The starting design is a 124-residue nanobody that sets all three binding loops against its target, a DUF4258 domain-containing protein from Phycisphaerae. Every structure and binding effect described here is a computer prediction, not a measurement.

Target: MNTNATRAHSTIRRCIEAERFRLSEHFAKRMDDRGLFWADVLAAIDAPTRFEPDGFDAASRARWIVEGPCADGAPIGIVCAIGRDDAGELTVFVTLYWER

Starting binder: QVQLQESGGGLEQAGDSLRLSCAASGLNLRNNIIGWFRQAPGKEREFVAYIWVILDKTYYTNSVKGRFTISRDNAKNTVYLQMNSLKPEDTAVYYCARLGYRSSYGSADGYDYWGQGTQVTVSS

This is the structural model for those sequences.
């Protein structure tokens, strides 16, 4: 990963550790529909096979694509956005998909 | 430091109602699946109900369906268990917990943070 990707990855992991993240309703629905647990999301983020910028959303938050194996090894993709609020950096989990 | 704290337990008569609270600190309940479990003396901890808070998706074990309802107040970071039509067999220590591991939502083994419990006693 390049320097910007490494920084973004570290930020996402810090946000998770600090409970500075939000699941969108869409993200949670996709987890439910696919039988995926939060542990599966964490596994993919901890050992990504792909980590790339995905532009910015309407609120100017940088979006990232994170692909990696879930807890049982099946590949998943995650779209998240890094933003800020009054307490600092915040990660929003936007959607996920099976990597086929 | 994650903490879950149950409250609202007490002594009730059969047919009465009681509302339990599960308040959290160090954890945003909105992001989480929260389960209610209970343990009667000399028995294993038993699944009662869960809520996936953001989806408002609930499931109840058969013995409490129609009598118990989970709700939440996100502003207070709290989940509630409303227990109506109480029966003596509902007597137990009630625990709330957060699902942290890849396991079924009804299995205690899947839950990594637990409250200390609140006693509910129902006399006939």
């Amino acid at each position: 990963m390049n320097t910007n990707a490494t920084r973004a990855h570290s930020t996402i992991r810090r946000c998770i550790e600090a409970e500075r993240f939000r699941l969108s309703e869409h993200f949670a629905k996709r987890m439910d529909d696919r039988g995926l647990f939060w542990a599966d999301v964490l596994a993919a983020i901890d050992a990504p096979t792909r980590f790339e910028p995905d532009g910015f959303d309407a609120a100017s938050r940088a979006r990232w694509i994170v692909e990696g194996p879930c807890a049982d090894g099946a590949p998943i993709g995650i779209v998240c956005a890094i933003g800020r609020d009054d307490a600092g950096e915040l990660t929003v989990f936007v959607t996920l998909y099976w990597e086929r | 430091q994650v903490q879950l704290q149950e409250s609202g337990g007490g002594l009730e008569q059969a047919g009465d109602s009681l509302r339990l609270s599960c308040a959290a600190s160090g954890l945003n309940l909105r992001n989480n699946i929260i389960g209610w479990f209970r343990q009667a003396p000399g028995k294993e901890r038993e699944f009662v109900a869960y809520i996936w808070v953001i989806l408002d998706k609930t499931y109840y074990t058969n013995s409490v369906k129609g009598r118990f309802t989970i709700s939440r107040d996100n502003a207070k970071n709290t989940v509630y268990l409303q227990m109506n039509s109480l029966k003596p067999e509902d007597t137990a220590v009630y625990y709330c917990a957060r699902l942290g591991y890849r396991s079924s939502y009804g299995s205690a083994d899947g839950y990594d943070y637990w409250g200390q419990g609140t006693q509910v006693t129902v006399s006939s």

Numbering is sequential along each chain, with no antibody scheme. In the binder's CDR1, Asn31 hydrogen-bonds to a target strand at Phe21 and Leu23. CDR2 lies against the target helix bearing Ala28 and Asp32. CDR3 gathers around target Phe37, with binder Arg102 reaching target Asp40 and Asp72. All replacements are made in the working design, the best binder so far.

## Positions 29 and 55

Q: What is the expected affinity change for p.Leu29Ile with p.Leu55Ile?

A: A large decrease, with no reliable bound structure. Binder Leu29 has no steady target contact, while Leu55 rests on target Ala28, Lys29 and Asp32. Isoleucine branches closer to the backbone, which could disturb either loop. We keep the starting design.

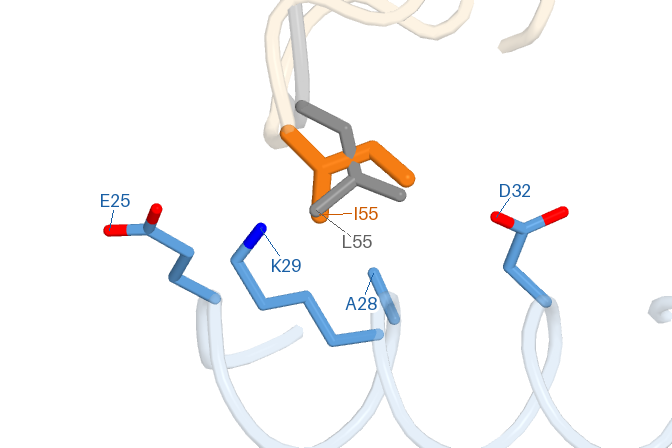
The p.Leu55Ile site, old side chain gray and new orange, with target Glu25, Ala28, Lys29 and Asp32 in blue. Dashes in these pictures mark polar contacts in a single prediction; the discussion ignores those that don't recur across predictions.

## Position 103

Q: Does p.Ser103Arg improve predicted binding, or is it a liability?

A: Neither; it's about neutral. Serine grazes target Phe37 and arginine lies against it, but gains no salt bridge, perhaps because binder Arg102 already engages the nearby acids. Serine stays.

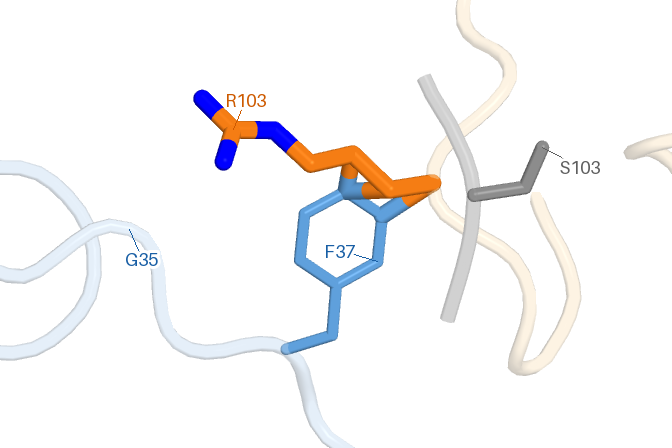
The p.Ser103Arg site beside target Gly35 and Phe37.

## Positions 57 and 103

Q: Could p.Lys57Phe with p.Ser103Asn cost the binder some of its grip?

A: Yes, the modelled grip loosens sharply, and the binder cannot be placed with confidence. Phenylalanine cannot reproduce the salt bridge from binder Lys57 to target Asp32. That seems a likelier cause than altering serine's faint contact with target Phe37, but we take neither replacement.

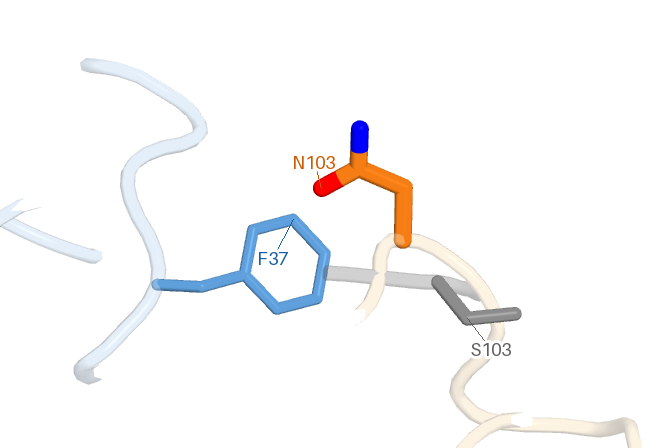
The p.Ser103Asn site near target Phe37, overlaid on the earlier pose.

## Positions 55 and 101

Q: Do we keep or toss p.Leu55Ile with p.Tyr101Met?

A: Toss; predicted binding worsens. Binder Ile55 still meets target Ala28, Lys29 and Asp32, and Met101 skims target Phe37 as tyrosine does. Elsewhere, binder Asn31 loses its packing against target Leu23. A small shift in seating is possible, but the contacts don't identify which replacement is responsible.

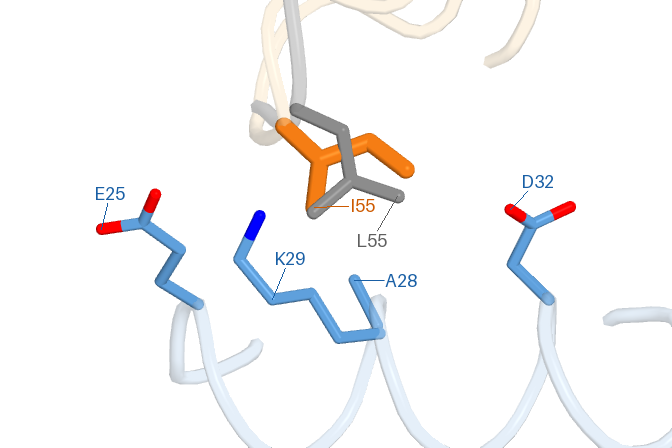
The p.Leu55Ile site among target Glu25, Ala28, Lys29 and Asp32.

## Positions 100 and 102

Q: What is your verdict on p.Gly100Lys with p.Arg102Glu: tighter, looser or the same?

A: Far looser, by prediction, with no dependable pose. Binder Arg102 forms salt bridges with target Asp40 and Asp72, which would probably repel glutamate. Lysine also adds bulk where glycine just brushes target Ala39. Both are discarded.

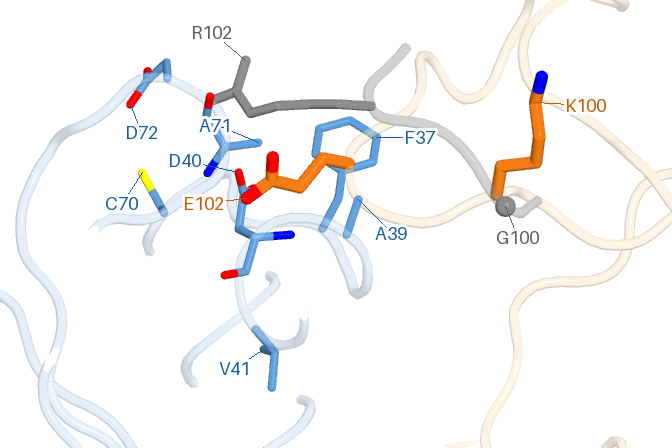
The p.Gly100Lys and p.Arg102Glu sites on the earlier pose, near target Phe37, Ala39, Asp40 and Asp72.

## Positions 31 and 54

Q: True or false: p.Asn31Lys with p.Ile54Val would boost affinity?

A: False; computed affinity falls steeply, and no convincing complex emerges. The short amide of binder Asn31 suits the backbone of target Phe21 and Leu23, and lysine is unlikely to match its hydrogen bonds. Valine meanwhile trims a side chain lying along target Leu23, Ser24 and Glu25. Neither goes forward.

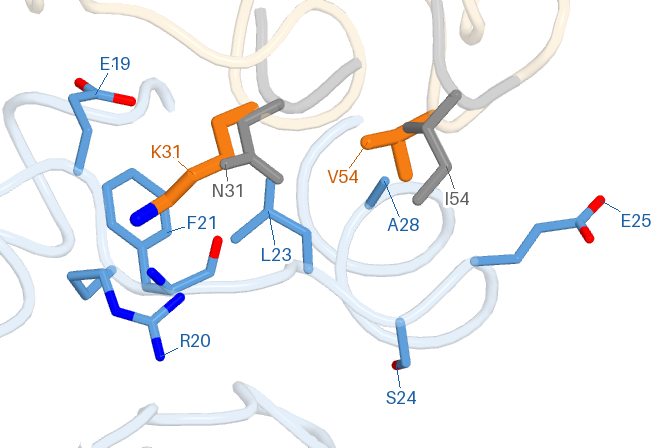
The p.Asn31Lys and p.Ile54Val sites on the earlier pose, with target Phe21, Leu23, Ser24 and Glu25.

## Positions 30 and 31

Q: How should we expect affinity to change with p.Arg30Met and p.Asn31Met?

A: Expect a large decrease; the binder's placement becomes uncertain. Binder Arg30 sits near the like charge of target Arg22, but also hydrogen-bonds to the backbone of target Leu23. Any relief from repulsion is probably outweighed by losing two polar side chains along this strand. The working design stands.

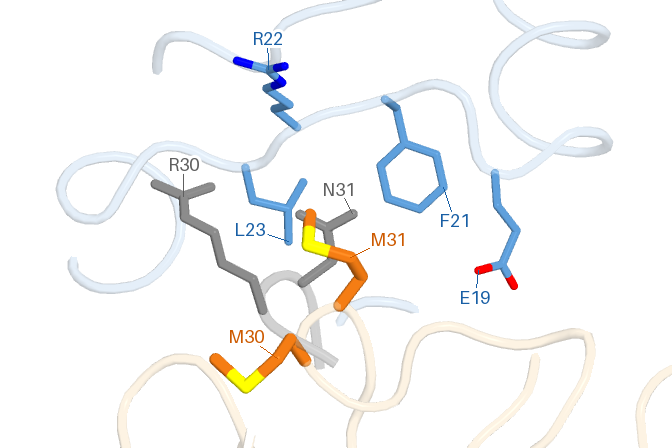
The p.Arg30Met and p.Asn31Met sites facing target Glu19, Phe21, Arg22 and Leu23.

## Positions 55 and 103

Q: Is p.Leu55Gly with p.Ser103Asp an improvement or a liability?

A: A severe predicted liability, leaving no trustworthy pose. Glycine removes the side chain covering target Ala28, Lys29 and Asp32. Aspartate brings negative charge near target Phe37 and its acidic neighbours. Either could hurt, and we drop both.

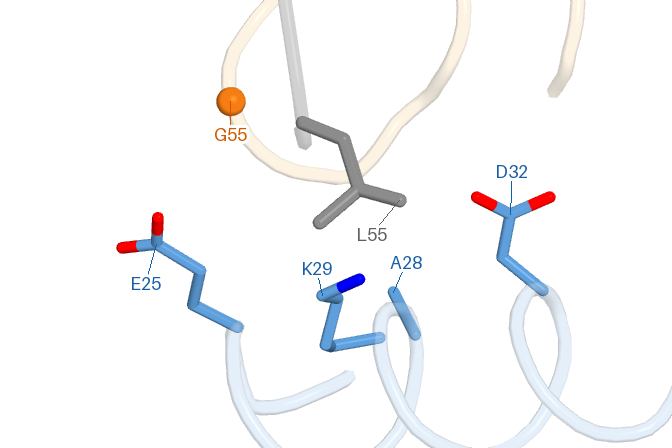
The p.Leu55Gly site on the earlier pose, with target Glu25, Ala28, Lys29 and Asp32.

## Position 32

Q: Could p.Asn32Tyr loosen the binder's grip?

A: No, the predicted grip tightens. Asparagine makes no lasting contact here, whereas tyrosine hydrogen-bonds to target Glu19 and nestles against it and target Trp38. Binder Leu27 also gains contact with that glutamate. A ring with a polar tip appears well suited to this partly aromatic, partly acidic patch. Tyr32 joins the working design.

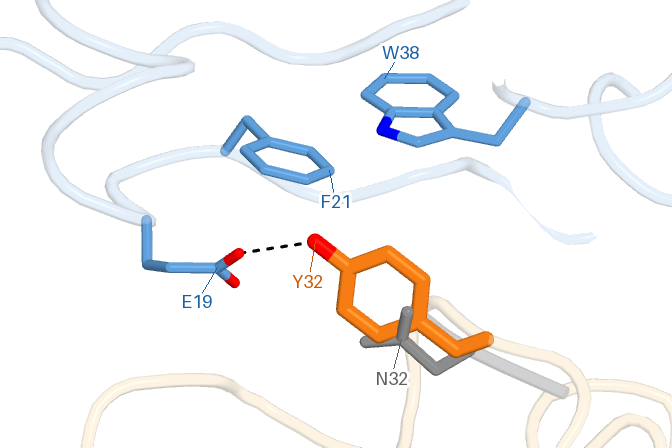
The p.Asn32Tyr site with target Glu19, Phe21 and Trp38.

## Positions 102 and 103

Q: Keep or toss p.Arg102Gly with p.Ser103Arg?

A: Keep both; computed binding improves. Binder Arg103 takes over the salt bridges to target Asp40 and Asp72 and leans on target Phe37 and Ala71, while Gly102 hardly touches the surface. Binder Tyr32 gains contact with target Phe21, and binder Ile54 with target Ala28, though binder Asn28 loses its backbone hydrogen bond to target Glu19. Since p.Ser103Arg alone is neutral in the starting design, glycine plausibly frees the acidic site for its neighbour.

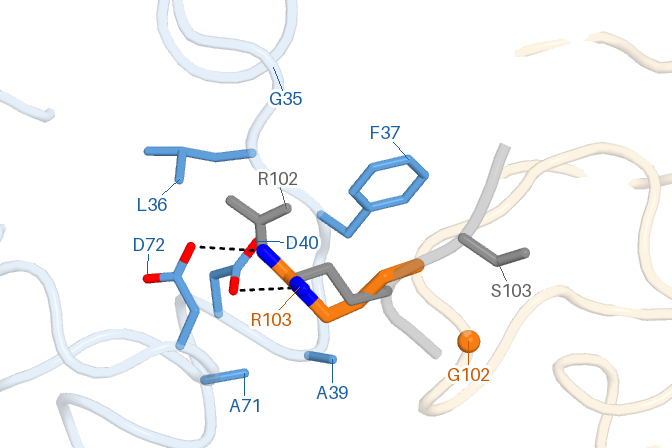
The p.Arg102Gly and p.Ser103Arg sites beside target Phe37, Ala39, Asp40, Ala71 and Asp72.

## Position 98

Q: Tighter, looser or the same with p.Arg98Ser?

A: Much looser in the model, with no secure placement. Serine gives up the salt bridge from binder Arg98 to target Glu19. An arginine at the base of CDR3 may also support the loop's shape, so the bridge need not be the explanation. Arg98 stays.

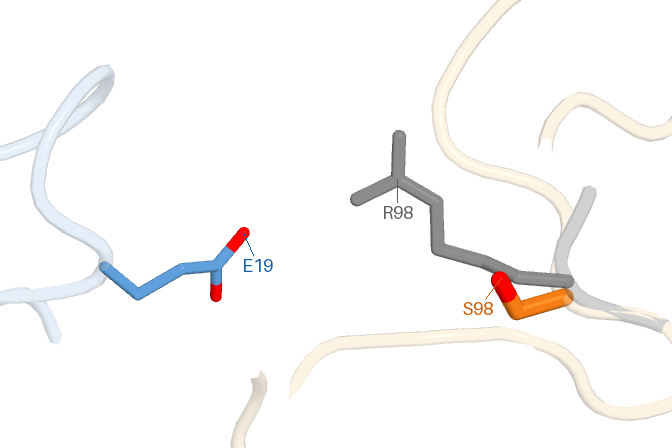
The p.Arg98Ser site near target Glu19, overlaid on the earlier pose.

## Position 101

Q: True or false: p.Tyr101Phe would raise affinity?

A: False; predicted affinity stays about level. In the working design, binder Tyr101 now rests against target Leu42, and phenylalanine does likewise, suggesting that the hydroxyl adds little. The working design is unchanged.

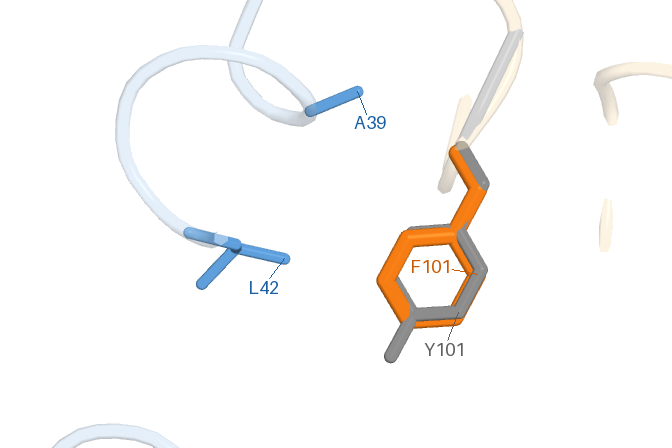
The p.Tyr101Phe site beside target Ala39 and Leu42.

## Positions 52 and 101

Q: What affinity change do you expect from p.Trp52Phe with p.Tyr101Met?

A: A predicted increase. The smaller Phe52 retains target Ala28 and Asp32 but lets go of target Met31. Flexible Met101 reaches target Ala39 as well as Leu42. Binder Arg103 also gains contact with that alanine, while binder Arg98 loses its bridge to target Glu19. A closer fit around the alanine may help, though neither replacement can take sole credit. Both go forward.

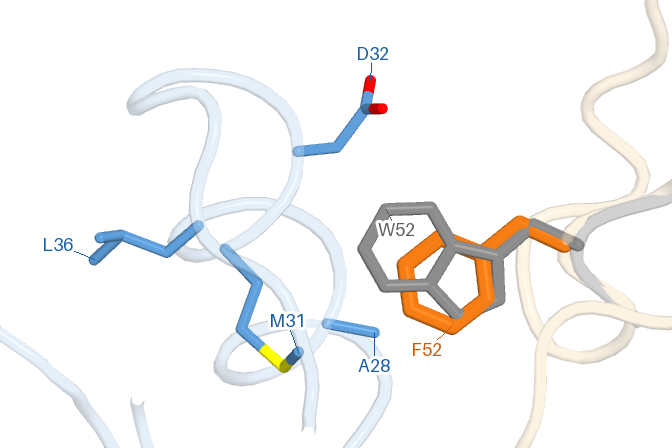
The p.Trp52Phe site with target Ala28, Met31, Asp32 and Leu36.

## Positions 31 and 103

Q: Does p.Asn31Tyr with p.Arg103Leu help binding or harm it?

A: It greatly harms modelled binding, and no clear pose remains. Tyrosine puts a bulky ring where asparagine bonds to the target strand, and leucine cannot form salt bridges with target Asp40 and Asp72. Two polar anchors are probably lost together, so we reject the pair.

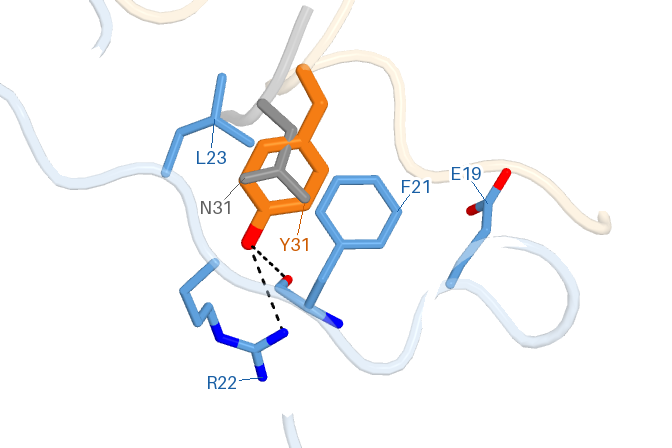
The p.Asn31Tyr site facing target Glu19, Phe21, Arg22 and Leu23.

## Positions 103 and 105

Q: Could p.Arg103Glu with p.Tyr105Asp cost the binder any grip?

A: Yes, the computed grip weakens drastically, without a credible complex. Glutamate reverses the charge facing target Asp40 and Asp72, and aspartate replaces a ring resting on target Phe37. Repulsion and lost packing may both contribute. Neither is kept.

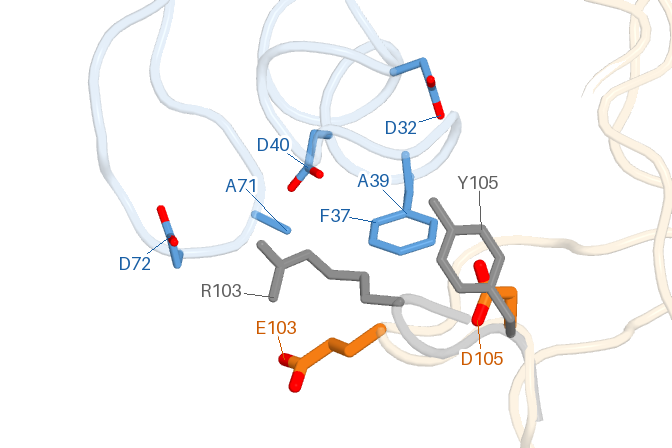
The p.Arg103Glu and p.Tyr105Asp sites on the earlier pose, near target Phe37, Asp40 and Asp72.

## Positions 55 and 102

Q: For binding, is p.Leu55Ile with p.Gly102Arg one to keep or toss?

A: Toss; predicted binding worsens. Binder Ile55 adds target Glu25 to its contacts, and Arg102 bridges to target Asp40 and Asp72 and bonds to the backbone of target Gly35. However, binder Met101 loses target Ala39 and Leu42, and binder Arg103 loses target Phe37. A second arginine may displace useful packing, though isoleucine could share the blame.

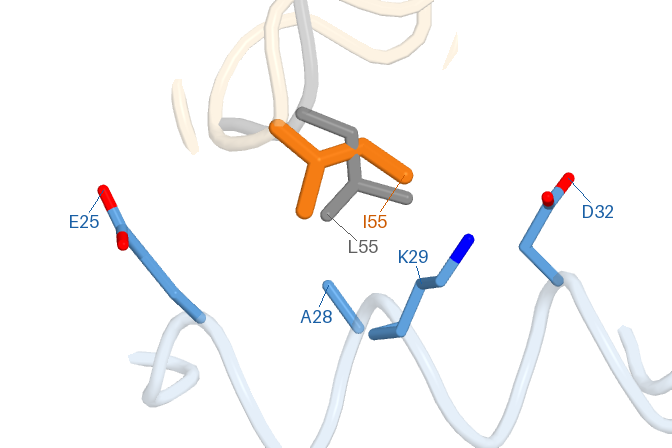
The p.Leu55Ile site against target Glu25, Ala28, Lys29 and Asp32.

## Position 104

Q: Your verdict on p.Ser104Leu: tighter, looser or the same?

A: Looser, as modelled. Serine grazes target Phe37, while leucine finds no steady partner. Binder Ile33 gains contact with that ring, but binder Phe52, Ile54 and Met101 lose target Asp32, Ser24 and Ala39, respectively. The added bulk may shift how the binder sits. Ser104 stays.

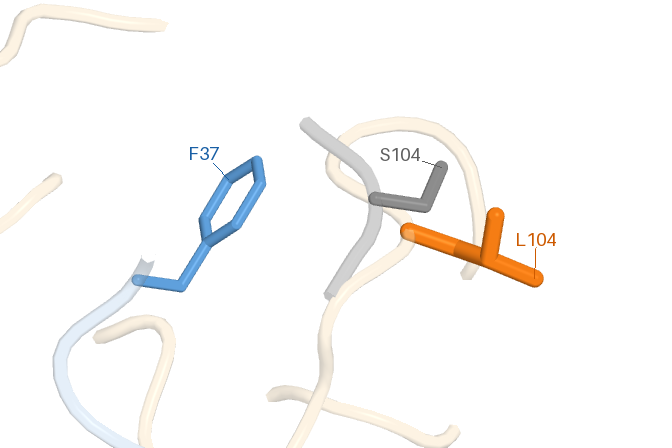
The p.Ser104Leu site near target Phe37.

## Positions 31 and 32

Q: True or false: p.Asn31Phe with p.Tyr32Trp would boost affinity?

A: False; predicted affinity drops heavily, and the pose is unresolved. Phenylalanine's side chain cannot hydrogen-bond to the target strand. Tryptophan lacks tyrosine's hydroxyl for target Glu19 and may crowd target Phe21 and Trp38. We take neither.

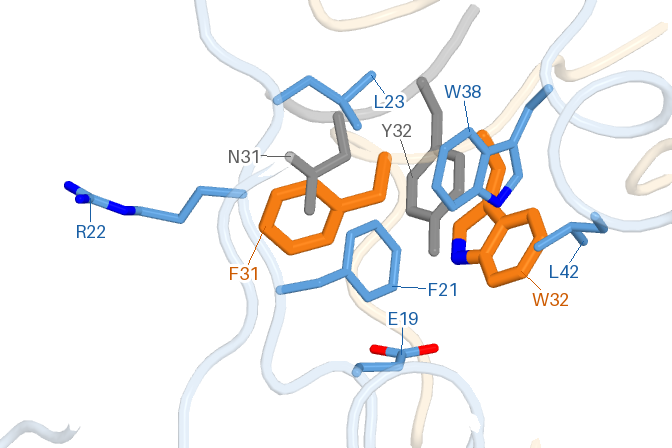
The p.Asn31Phe and p.Tyr32Trp sites with target Glu19, Phe21, Leu23 and Trp38.

## What the target wants

The best design carries p.Asn32Tyr, p.Trp52Phe, p.Tyr101Met, p.Arg102Gly and p.Ser103Arg. It is predicted to bind far better than the start, with a confidently modelled interface.

Final binder: QVQLQESGGGLEQAGDSLRLSCAASGLNLRNYIIGWFRQAPGKEREFVAYIFVILDKTYYTNSVKGRFTISRDNAKNTVYLQMNSLKPEDTAVYYCARLGMGRSYGSADGYDYWGQGTQVTVSS

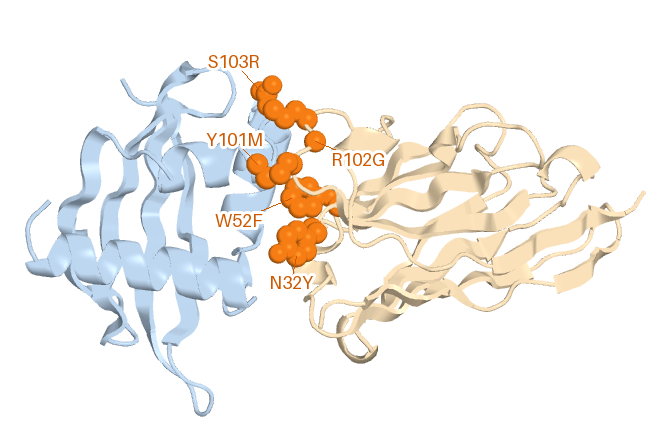
The whole final complex, target pale blue and binder pale orange, with side chains that differ from the start as orange spheres.

In CDR1, the predictions favor a small amide at binder position 31 for the backbone of target Phe21 and Leu23, and tyrosine at 32 for target Glu19 and Trp38. In CDR2, they favor hydrophobic Phe52, Ile54 and Leu55 along the target helix and its approach, with binder Lys57 pairing with target Asp32.

In CDR3, they favor one arginine for target Asp40 and Asp72, best placed at 103 with glycine before it. Binder Leu99 and Tyr105 cover target Phe37, and binder Met101 fits target Ala39 and Leu42. Binder Arg98 is worth retaining, although its salt bridge is absent from the final complex.

The predictions discourage acidic residues at binder positions 102, 103 and 105, leucine at 104, larger side chains at 31, and isoleucine or glycine at 55. Except for position 104, these warnings come from paired replacements, so each residue's share remains an inference.